Engineer: A glutamine on a helix, flanked by acidic and hydrophobic side chains, marks this site on a SigE family RNA polymerase sigma factor from Propionibacteriales. The binder is a nanobody.

Target: MAGGRSEREAEFVAFATARTPTLFRLALLLTGEWYAAEDLVQDTLATVYRRWGRVAAAANPAAYARATLVNTHLSARRRRSSTERPVPEPDAGVTHDPDPALRATLLGALARLEPADRAVVVLRFWEDLDVAATAELVGSTPTAVRARCHRALGRLRDLLGHDLHHLRTD

Starting binder: QVQLVESGGGLVQAGGSLRLSCAASGSISSFSSVGWYRQAPGKERELVAAIFSVPGVPYYADSVKGRFTISRDNAKNTVYLQMNSLKPEDTAVYYCAASERGRKPYYWGQGTQVTVSS

Here is the predicted structure of the unmutated complex.
């Protein structure tokens, strides 16, 4: 067996395999569709792999990967705004989610939010980050995060017509 | 233009194993992901497993974790799905699909039938 590099790759693959379901869930909530979520996860994993020495030594490698995913998403949204390209939809009747009815309703509502508002509400209420941690992660202030959350939750309540707390705990 | 051809389907008893192959006409390493999907009669086509180019990280649906293994052989331009501990609910047509980075549509194979009898 090859030394050094093979062991580094094996360690990374084990970490990534364990984290991929959680990263995909977050990516789906942020992007609203499987294709974009798949690309976002792969971009995130590429960055984590390049920095594997630092990530593996971090106090919380999973949090590092999460922050990388969110930062990659927000940077990609800025670039996409400037050079938008059409993304074809997959064939009808294809599912990537074992509970598609509930998740489709939630993802549809989240997709109606501005990207920054969506990121904040997802981090606060699906990732359970506090206001300060959310602000640091998205490069904003606690005041702005609170304002974005208030606006996003109000919008989601109008779109979904019932208690968001119930959807989150399911 | 890329063509994907699935093979390795068949009839097998519950608890048995099959290995599916997806051979590509072009370089498989150029895709950002290659995945296996399945469709049982009257159901939507669902993702089973995918393998990403970074660096070959697999993804599995919950229903197949621990039983199925996806792998890639770049020299043969082929992606494999090793299916162990098969159950009757795994009965479906299995499709190979490939995606380019930042682009759709998926390229799809014609499918291969897997039938698991009790």
């Amino acid at each position: 067996m090859a030394g050094g590099r093979s062991e580094r790759e094996a360690e990374f693959v084990a970490f990534a395999t364990a984290r991929t379901p959680t990263l995909f869930r977050l990516a789906l909530l942020l992007t609203g569709e499987w294709y974009a979520a798949e690309d976002l996860v792969q971009d995130t994993l590429a960055t984590v792999y390049r920095r594997w020495g630092r990530v593996a030594a971090a106090a919380n490698p999973a949090a590092y990967a999460r922050a990388t995913l969110v930062n990659t998403h927000l940077s990609a949204r800025r670039r996409r705004s400037s050079t938008e390209r059409p993304v074809p939809e997959p064939d009808a009747g294809v599912t990537h989610d074992p509970d598609p009815a509930l998740r489709a309703t939630l993802l549809g509502a989240l997709a109606r939010l501005e990207p920054a508002d969506r990121a904040v509400v997802v981090l606060r209420f699906w990732e359970d980050l506090d206001v300060a941690a959310t602000a640091e992660l998205v490069g904003s202030t606690p005041t702005a995060v609170r304002a974005r959350c208030h606006r996003a939750l109000g919008r989601l309540r109008d779109l979904l017509g019932h208690d968001l707390h119930h959807l989150r705990t399911d | 233009q890329v063509q994907l051809v699935e093979s390795g389907g068949g009839l097998v008893q519950a608890g048995g194993s099959l290995r599916l192959s997806c051979a590509a006409s072009g370089s498989i390493s150029s895709f950002s992901s290659v995945g296996w999907y399945r469709q049982a009669p009257g159901k939507e086509r669902e993702l089973v497993a995918a393998i990403f180019s970074v660096p070959g990280v697999p993804y599995y649906a919950d229903s197949v974790k621990g039983r199925f293994t996806i792998s890639r052989d770049n020299a043969k331009n082929t992606v494999y799905l090793q299916m162990n501990s098969l159950k009757p609910e795994d009965t479906a047509v299995y499709y190979c699909a490939a995606s380019e980075r930042g682009r759709k549509p998926y390229y799809w194979g014609q499918g291969t039938q897997v039938t698991v009898s009790s």

Analyst: That is target Q42, numbering sequentially along each chain rather than by an antibody scheme. All structures and binding effects here are predictions, not measurements. The binder's CDR1 hydrogen-bonds to target Q42 and E38, CDR2 covers the hydrophobic patch around target F12, F24 and L45, and CDR3 meets target Y35, D39 and D43. The framework lies along the target's G93 to H96 loop. Each trial mutates the parent sequence, the best binder so far.

Engineer: What's the likely effect of R103->L in CDR3?

Analyst: Likely a large loss in binding. Binder R103 only grazes target Y35, yet the variant has no reliable placement on the target. The contacts don't explain this.

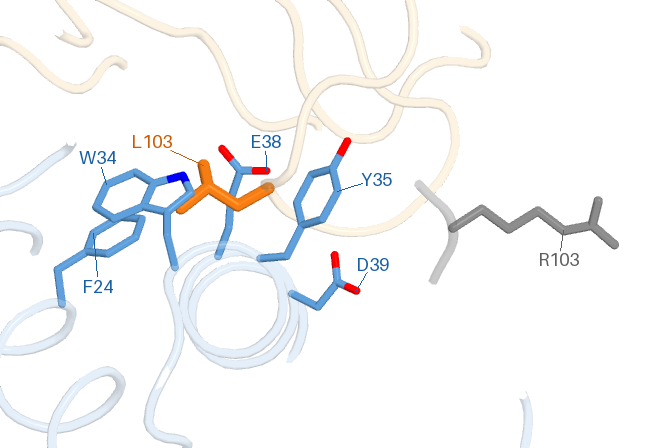
R103->L overlaid on the parent's pose, with the old side chain gray, the new one orange and target residues, including Y35 and D39, blue. In every panel, a dashed line is a polar contact in that particular model; the text goes by what most predictions agree on, which may be fewer bonds.

Engineer: Is the F52->V/P55->Y version, altered in CDR2, a better binder than the parent sequence?

Analyst: No, it's predicted to be much poorer. Binder F52 rests against target F24, E38 and Q42, and binder P55 against target F12. Shrinking one and enlarging the other leaves no convincing complex, and either could be responsible.

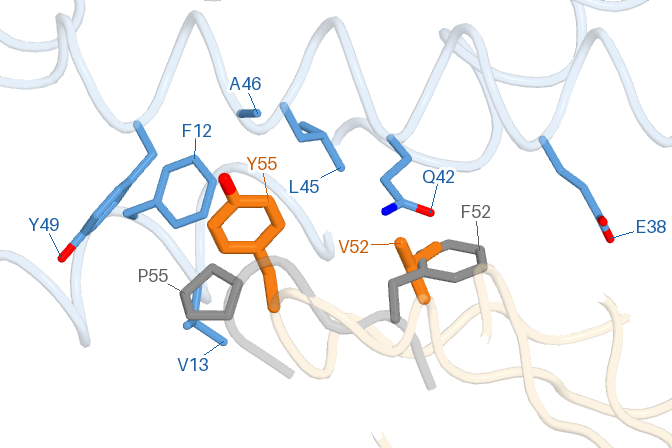
F52->V/P55->Y among target F12, E38, Q42 and Y49.

Engineer: Could P55->G/Y106->R give the binder a tighter hold?

Analyst: Yes, a tighter predicted hold, and both mutations enter the parent sequence. Glycine only brushes target F12 and V13, while neighboring binder V54 gains a backbone hydrogen bond to target Q42. Perhaps removing proline lets CDR2 settle differently. Neither residue at CDR3 position 106 makes a lasting contact, but the two effects aren't separated.

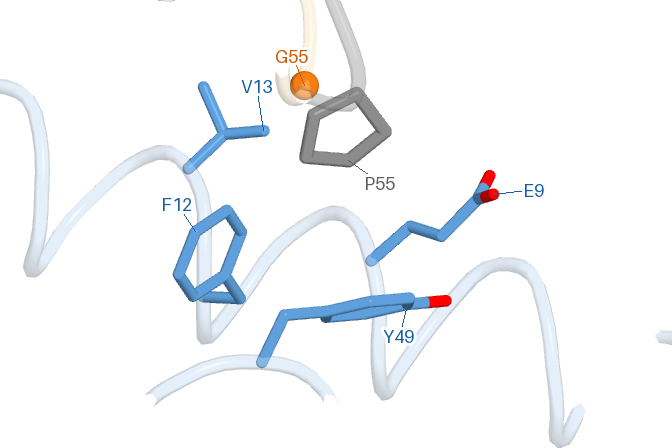
P55->G beside target E9, F12, V13 and Y49.

Engineer: Does S53->L/K104->N show enhanced affinity over the parent sequence?

Analyst: No, predicted affinity is greatly diminished. In CDR2, position 53 loses its backbone hydrogen bond to target Q42, and in CDR3, position 104 leaves target Y35 and D91. Binder S32 also stops bonding to that glutamine, so a disrupted polar network may contribute.

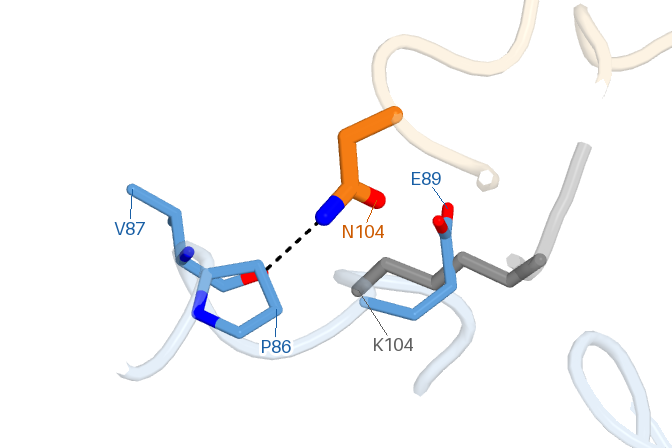
K104->N near target P86, V87 and E89, with the parent overlaid on the new pose.

Engineer: Is S33->A/V54->P/S99->Y, one mutation in each CDR, bad news for binding?

Analyst: Yes, very bad news in the prediction, with no dependable binding mode. Alanine lacks the hydroxyl with which binder S33 bonds to target E38. Proline could distort the backbone where binder V54 meets target Q42, L45 and A46, and tyrosine adds bulk where binder S99 skims target E38. Any of these might contribute.

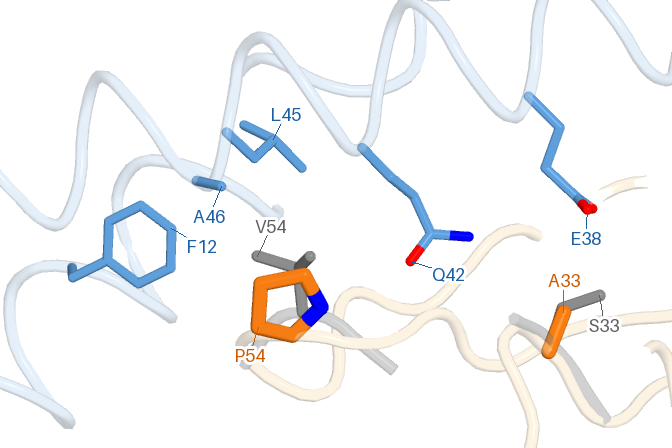
S33->A/V54->P overlaid on the parent's pose, near target E38, Q42 and L45.

Engineer: What's the likely effect of R101->I/G102->A in CDR3?

Analyst: Likely a large loss in binding. Binder R101 forms salt bridges with target D39 and D43, and binder G102 has a backbone hydrogen bond to the former. The variant finds no settled position, plausibly because isoleucine cannot pair with acids, although alanine's extra methyl may matter too.

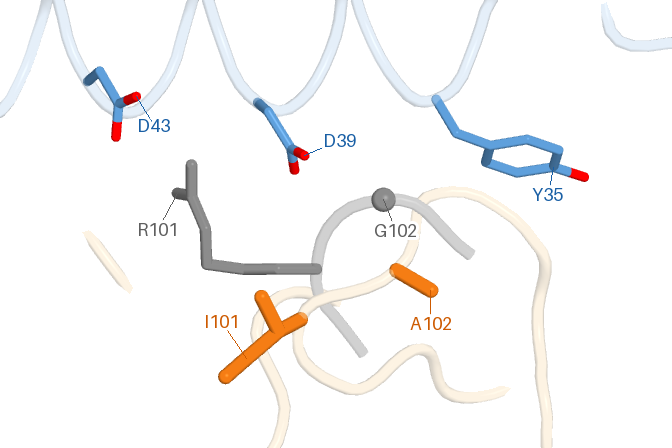
R101->I/G102->A overlaid on the parent's pose, near target Y35, D39 and D43.

Engineer: Is the V54->T/Y59->E version a better binder?

Analyst: No, it's computed to be far poorer, with no clear docking arrangement. In CDR2, V54 lies against target L45 and A46, and Y59 against target T20, F24 and W34. Both replacements are more polar, which probably suits these largely hydrophobic surfaces badly.

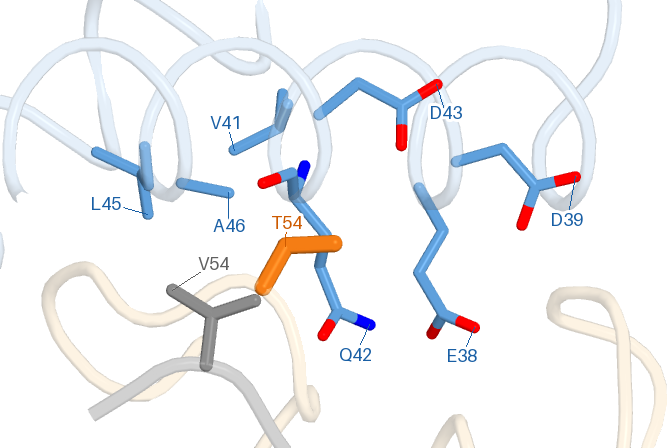
V54->T overlaid on the parent's pose, near target Q42, L45 and A46.

Engineer: Could F52->L/K104->R/P105->S tighten the hold?

Analyst: Yes, the modelled hold is tighter, and all three join the parent sequence. Binder L52 keeps target F24 and Q42. Binder R104 trades the lysine's contacts with target Y35 and D91 for V87, P90 and a salt bridge to E33. Binder S105 makes less contact with target Y35 than proline does, while binder R106 now hydrogen-bonds to that tyrosine and pairs with target D91. The new charge pairs may outweigh a hydrogen bond lost between binder S32 and target Q42.

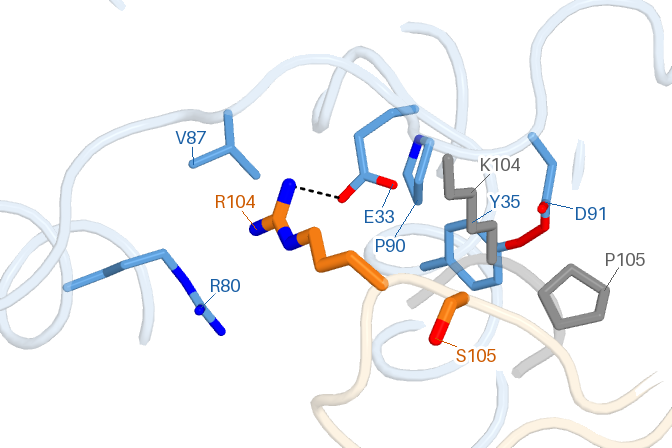
K104->R/P105->S near target E33, Y35, V87 and D91, with the parent overlaid on the new pose.

Engineer: Does S105->A/R106->F enhance affinity?

Analyst: No, expected affinity falls sharply, and no credible complex forms. Binder S105 hardly engages the target, but binder R106 hydrogen-bonds to target Y35 and H96 and makes the D91 salt bridge. Phenylalanine can do neither, so it is the likelier cause.

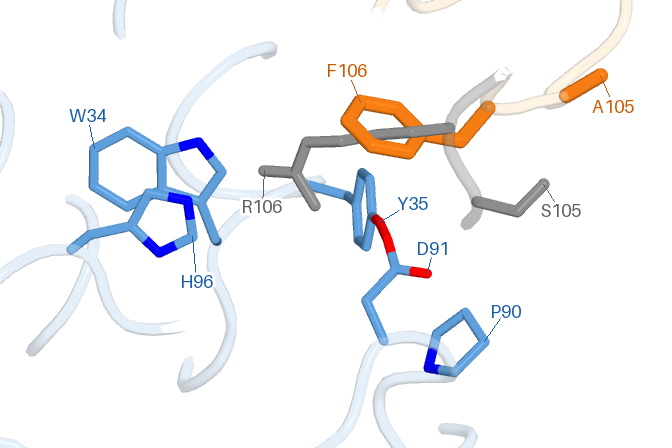
S105->A/R106->F overlaid on the parent's pose, near target Y35, D91 and H96.

Engineer: Is G55->K bad news for binding?

Analyst: No, it's predicted to be good news, and the parent sequence takes it on. Where glycine just grazes target V13, lysine lies along target F12 and Y49 and forms a salt bridge with E9. Binder V57 also gains contact with target F12. A hydrocarbon stem with a positive tip seems well matched to aromatic rings beside an acid.

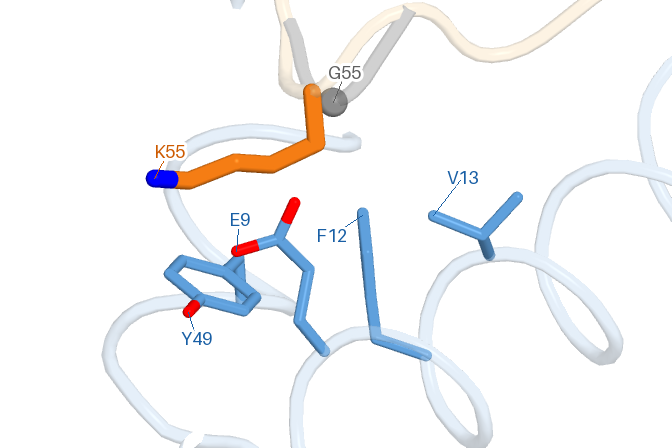
G55->K beside target E9, F12, V13 and Y49.

Engineer: What's the likely effect of R101->I alone?

Analyst: Likely a large loss in binding. Binder R101 lies against target D39 and pairs with D43, and without it the binder has no reliable placement. This mutation is therefore damaging even with binder G102 intact, probably because it puts a hydrophobic group against two acids.

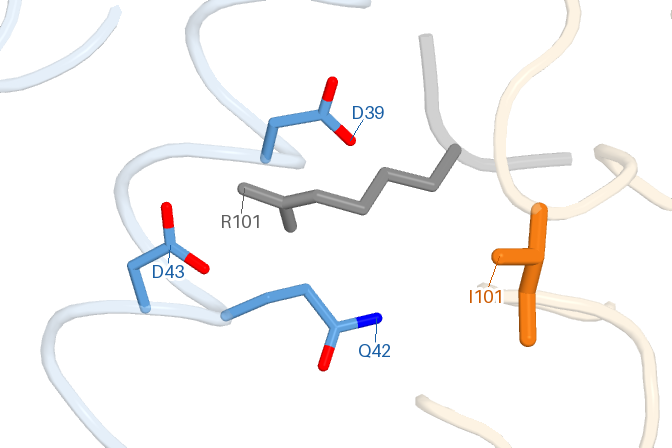
R101->I overlaid on the parent's pose, near target D39, Q42 and D43.

Engineer: Does L52->F/K55->I/E100->K make a better binder?

Analyst: No, a much poorer one by prediction. Binder I55 keeps the lysine's packing but loses the salt bridge to target E9. Binder F52 exchanges target F24 for T20 and V41, and CDR3 position 100 has no stable contact either way. Framework Y37 and L47 also lose hydrogen bonds to target H96 and T95. No single mutation can be blamed.

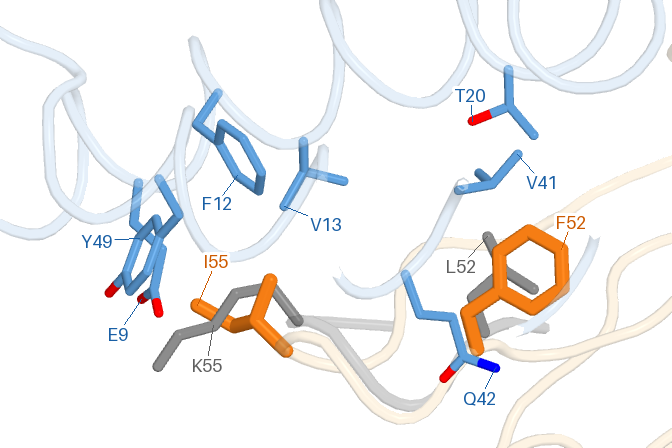
L52->F/K55->I among target E9, F12, V41 and Q42.

Engineer: Could L52->F by itself give a tighter hold?

Analyst: No, the predicted hold is looser. Phenylalanine leaves target F24 for V41 and L45, the binder shifts, and framework Y37 loses its contact with target V94 and its bond to H96. Leucine is favored in this background, perhaps because it lets CDR2 and the framework seat together.

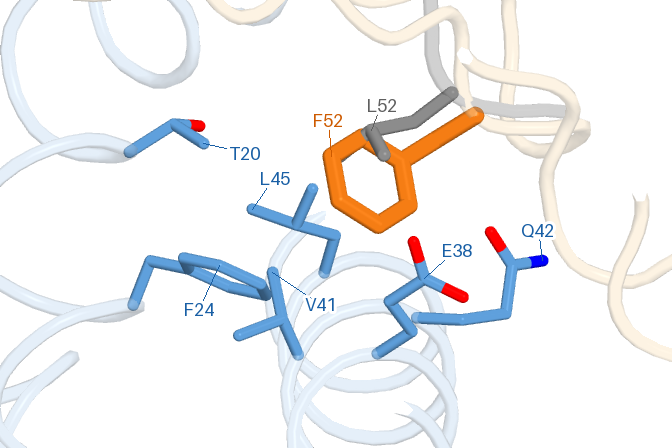
L52->F among target F24, E38, V41, Q42 and L45.

Engineer: Does P58->S/Y59->S/G102->Q show enhanced affinity?

Analyst: No, computed affinity is far lower, and the binding mode is unresolved. In CDR2, P58 touches target T17, and Y59 covers target T20, F24 and W34, an area serine is unlikely to span. Glutamine may also disturb the backbone bond from binder G102 to target D39.

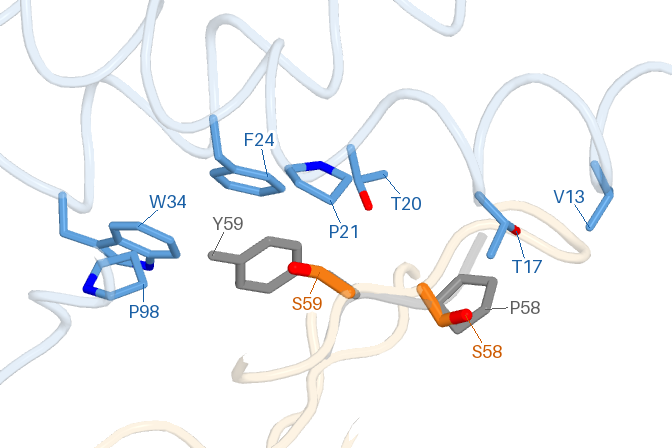
P58->S/Y59->S overlaid on the parent's pose, near target T17, T20, F24 and W34.

Engineer: Is L52->Y/V54->F bad news for binding?

Analyst: No, neither good nor bad in the prediction, so the parent sequence stays. Binder Y52 keeps the leucine's contacts, including target F24, and hydrogen-bonds to target E38, while binder S33 loses its bond to that acid. Binder F54 keeps the valine's contacts and adds target Y49. Gains and losses may cancel, and size alone doesn't seem to explain phenylalanine's trouble at binder position 52.

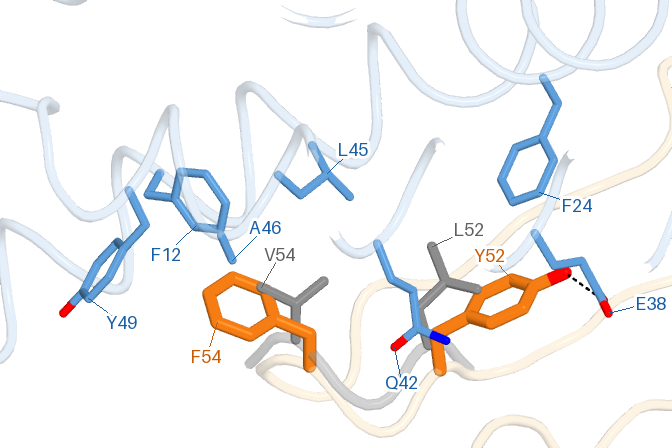
L52->Y/V54->F among target F24, E38, L45 and Y49.

Engineer: What's the likely effect of P58->V/S99->G?

Analyst: Likely a loss in binding. Binder position 58 swaps contact with target T17 for a backbone hydrogen bond to T20, and binder position 99 gives up its light touch on target Y35 and E38. The binder shifts, and framework Y37 parts from target V94 and H96. That may cost more than a new salt bridge from binder R106 to target E38 returns.

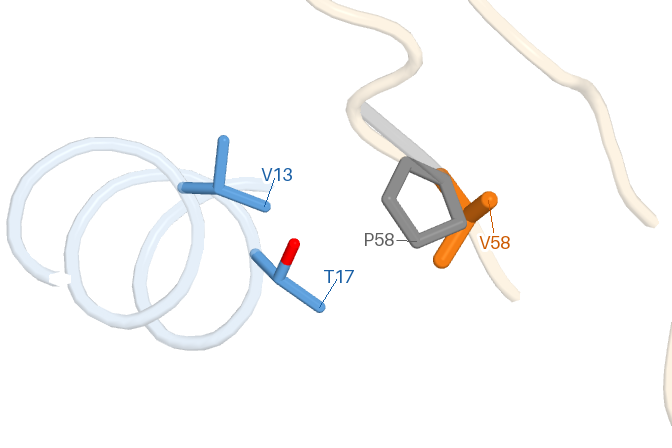
P58->V beside target V13 and T17.

Engineer: Is the L52->F/K55->A version a better binder?

Analyst: No, it's predicted to be poorer. Binder A55 loses target Y49 and the E9 salt bridge, binder F52 again leaves target F24, and the framework loses hydrogen bonds to target G93 and H96. Since L52->F is unfavorable alone, alanine's share is unclear.

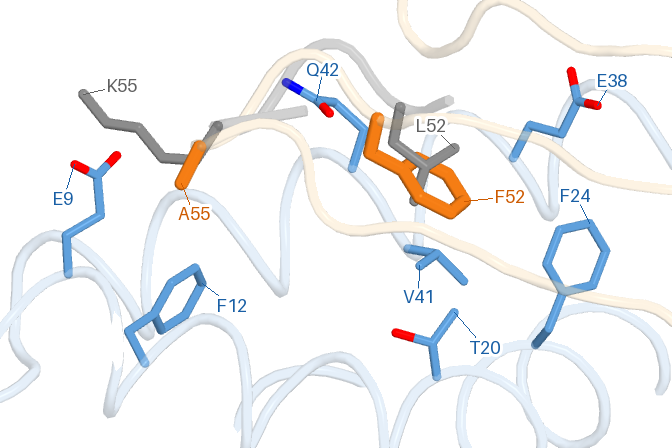
L52->F/K55->A among target E9, F12, F24 and V41.

Engineer: Could V54->K/R101->N/G102->N give a tighter hold?

Analyst: No, the expected hold is far looser, with no well-defined complex. Lysine brings charge to where binder V54 meets hydrophobic target F12, L45 and A46. The asparagines remove the charge that pairs with target D43 and may disturb the backbone bond to target D39. Their separate costs are unknown.

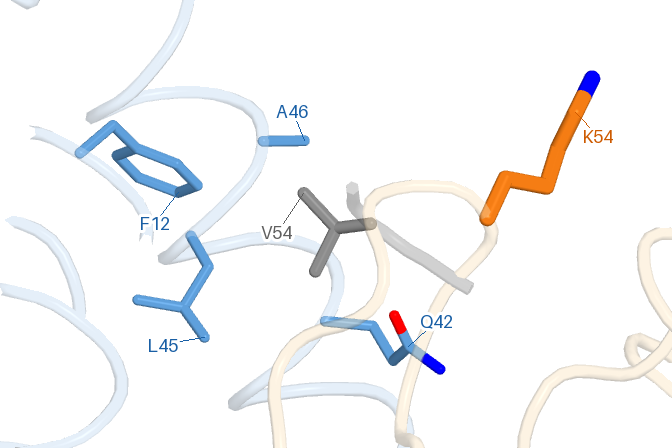
V54->K overlaid on the parent's pose, near target F12, Q42, L45 and A46.

Engineer: Which design comes out best overall?

Analyst: The one carrying F52->L/P55->K/K104->R/P105->S/Y106->R relative to the start. It is predicted to bind far better than the starting binder, with a confidently modelled interface.

Final binder: QVQLVESGGGLVQAGGSLRLSCAASGSISSFSSVGWYRQAPGKERELVAAILSVKGVPYYADSVKGRFTISRDNAKNTVYLQMNSLKPEDTAVYYCAASERGRRSRYWGQGTQVTVSS

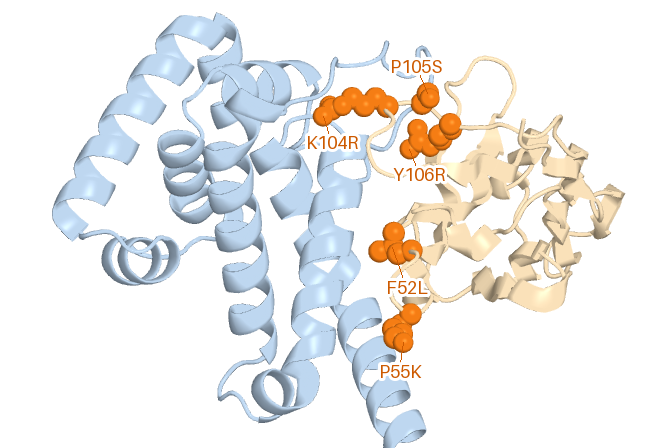
The final complex, with the target pale blue, the binder pale orange and side chains that differ from the start as orange spheres.

Engineer: So what does this target want from a binder?

Analyst: The predictions favor a hydrophobic CDR2 center with positive charges reaching the surrounding acids. Binder K55 pairs with target E9, binder R101 with target D43, binder R104 with target E33 and binder R106 with target D91. Single mutations support the first two pairs, while the others rest on combined changes.

In the center, they favor leucine over phenylalanine at binder position 52 against target F24, a hydrophobic residue at binder position 54 against target L45 and A46, and keeping binder Y59 against target W34. Binder Y52 and F54 are tolerated together. They also favor retaining the small binder residues S32, S33, S53 and G102, which hydrogen-bond to target Q42, E38 and D39, though none is changed alone.

The predictions argue against stripping those positive charges, putting leucine in place of binder R103, making binder positions 54 and 59 more polar together, or shifting framework Y37, R45 and L47 away from the target's G93 to H96 loop.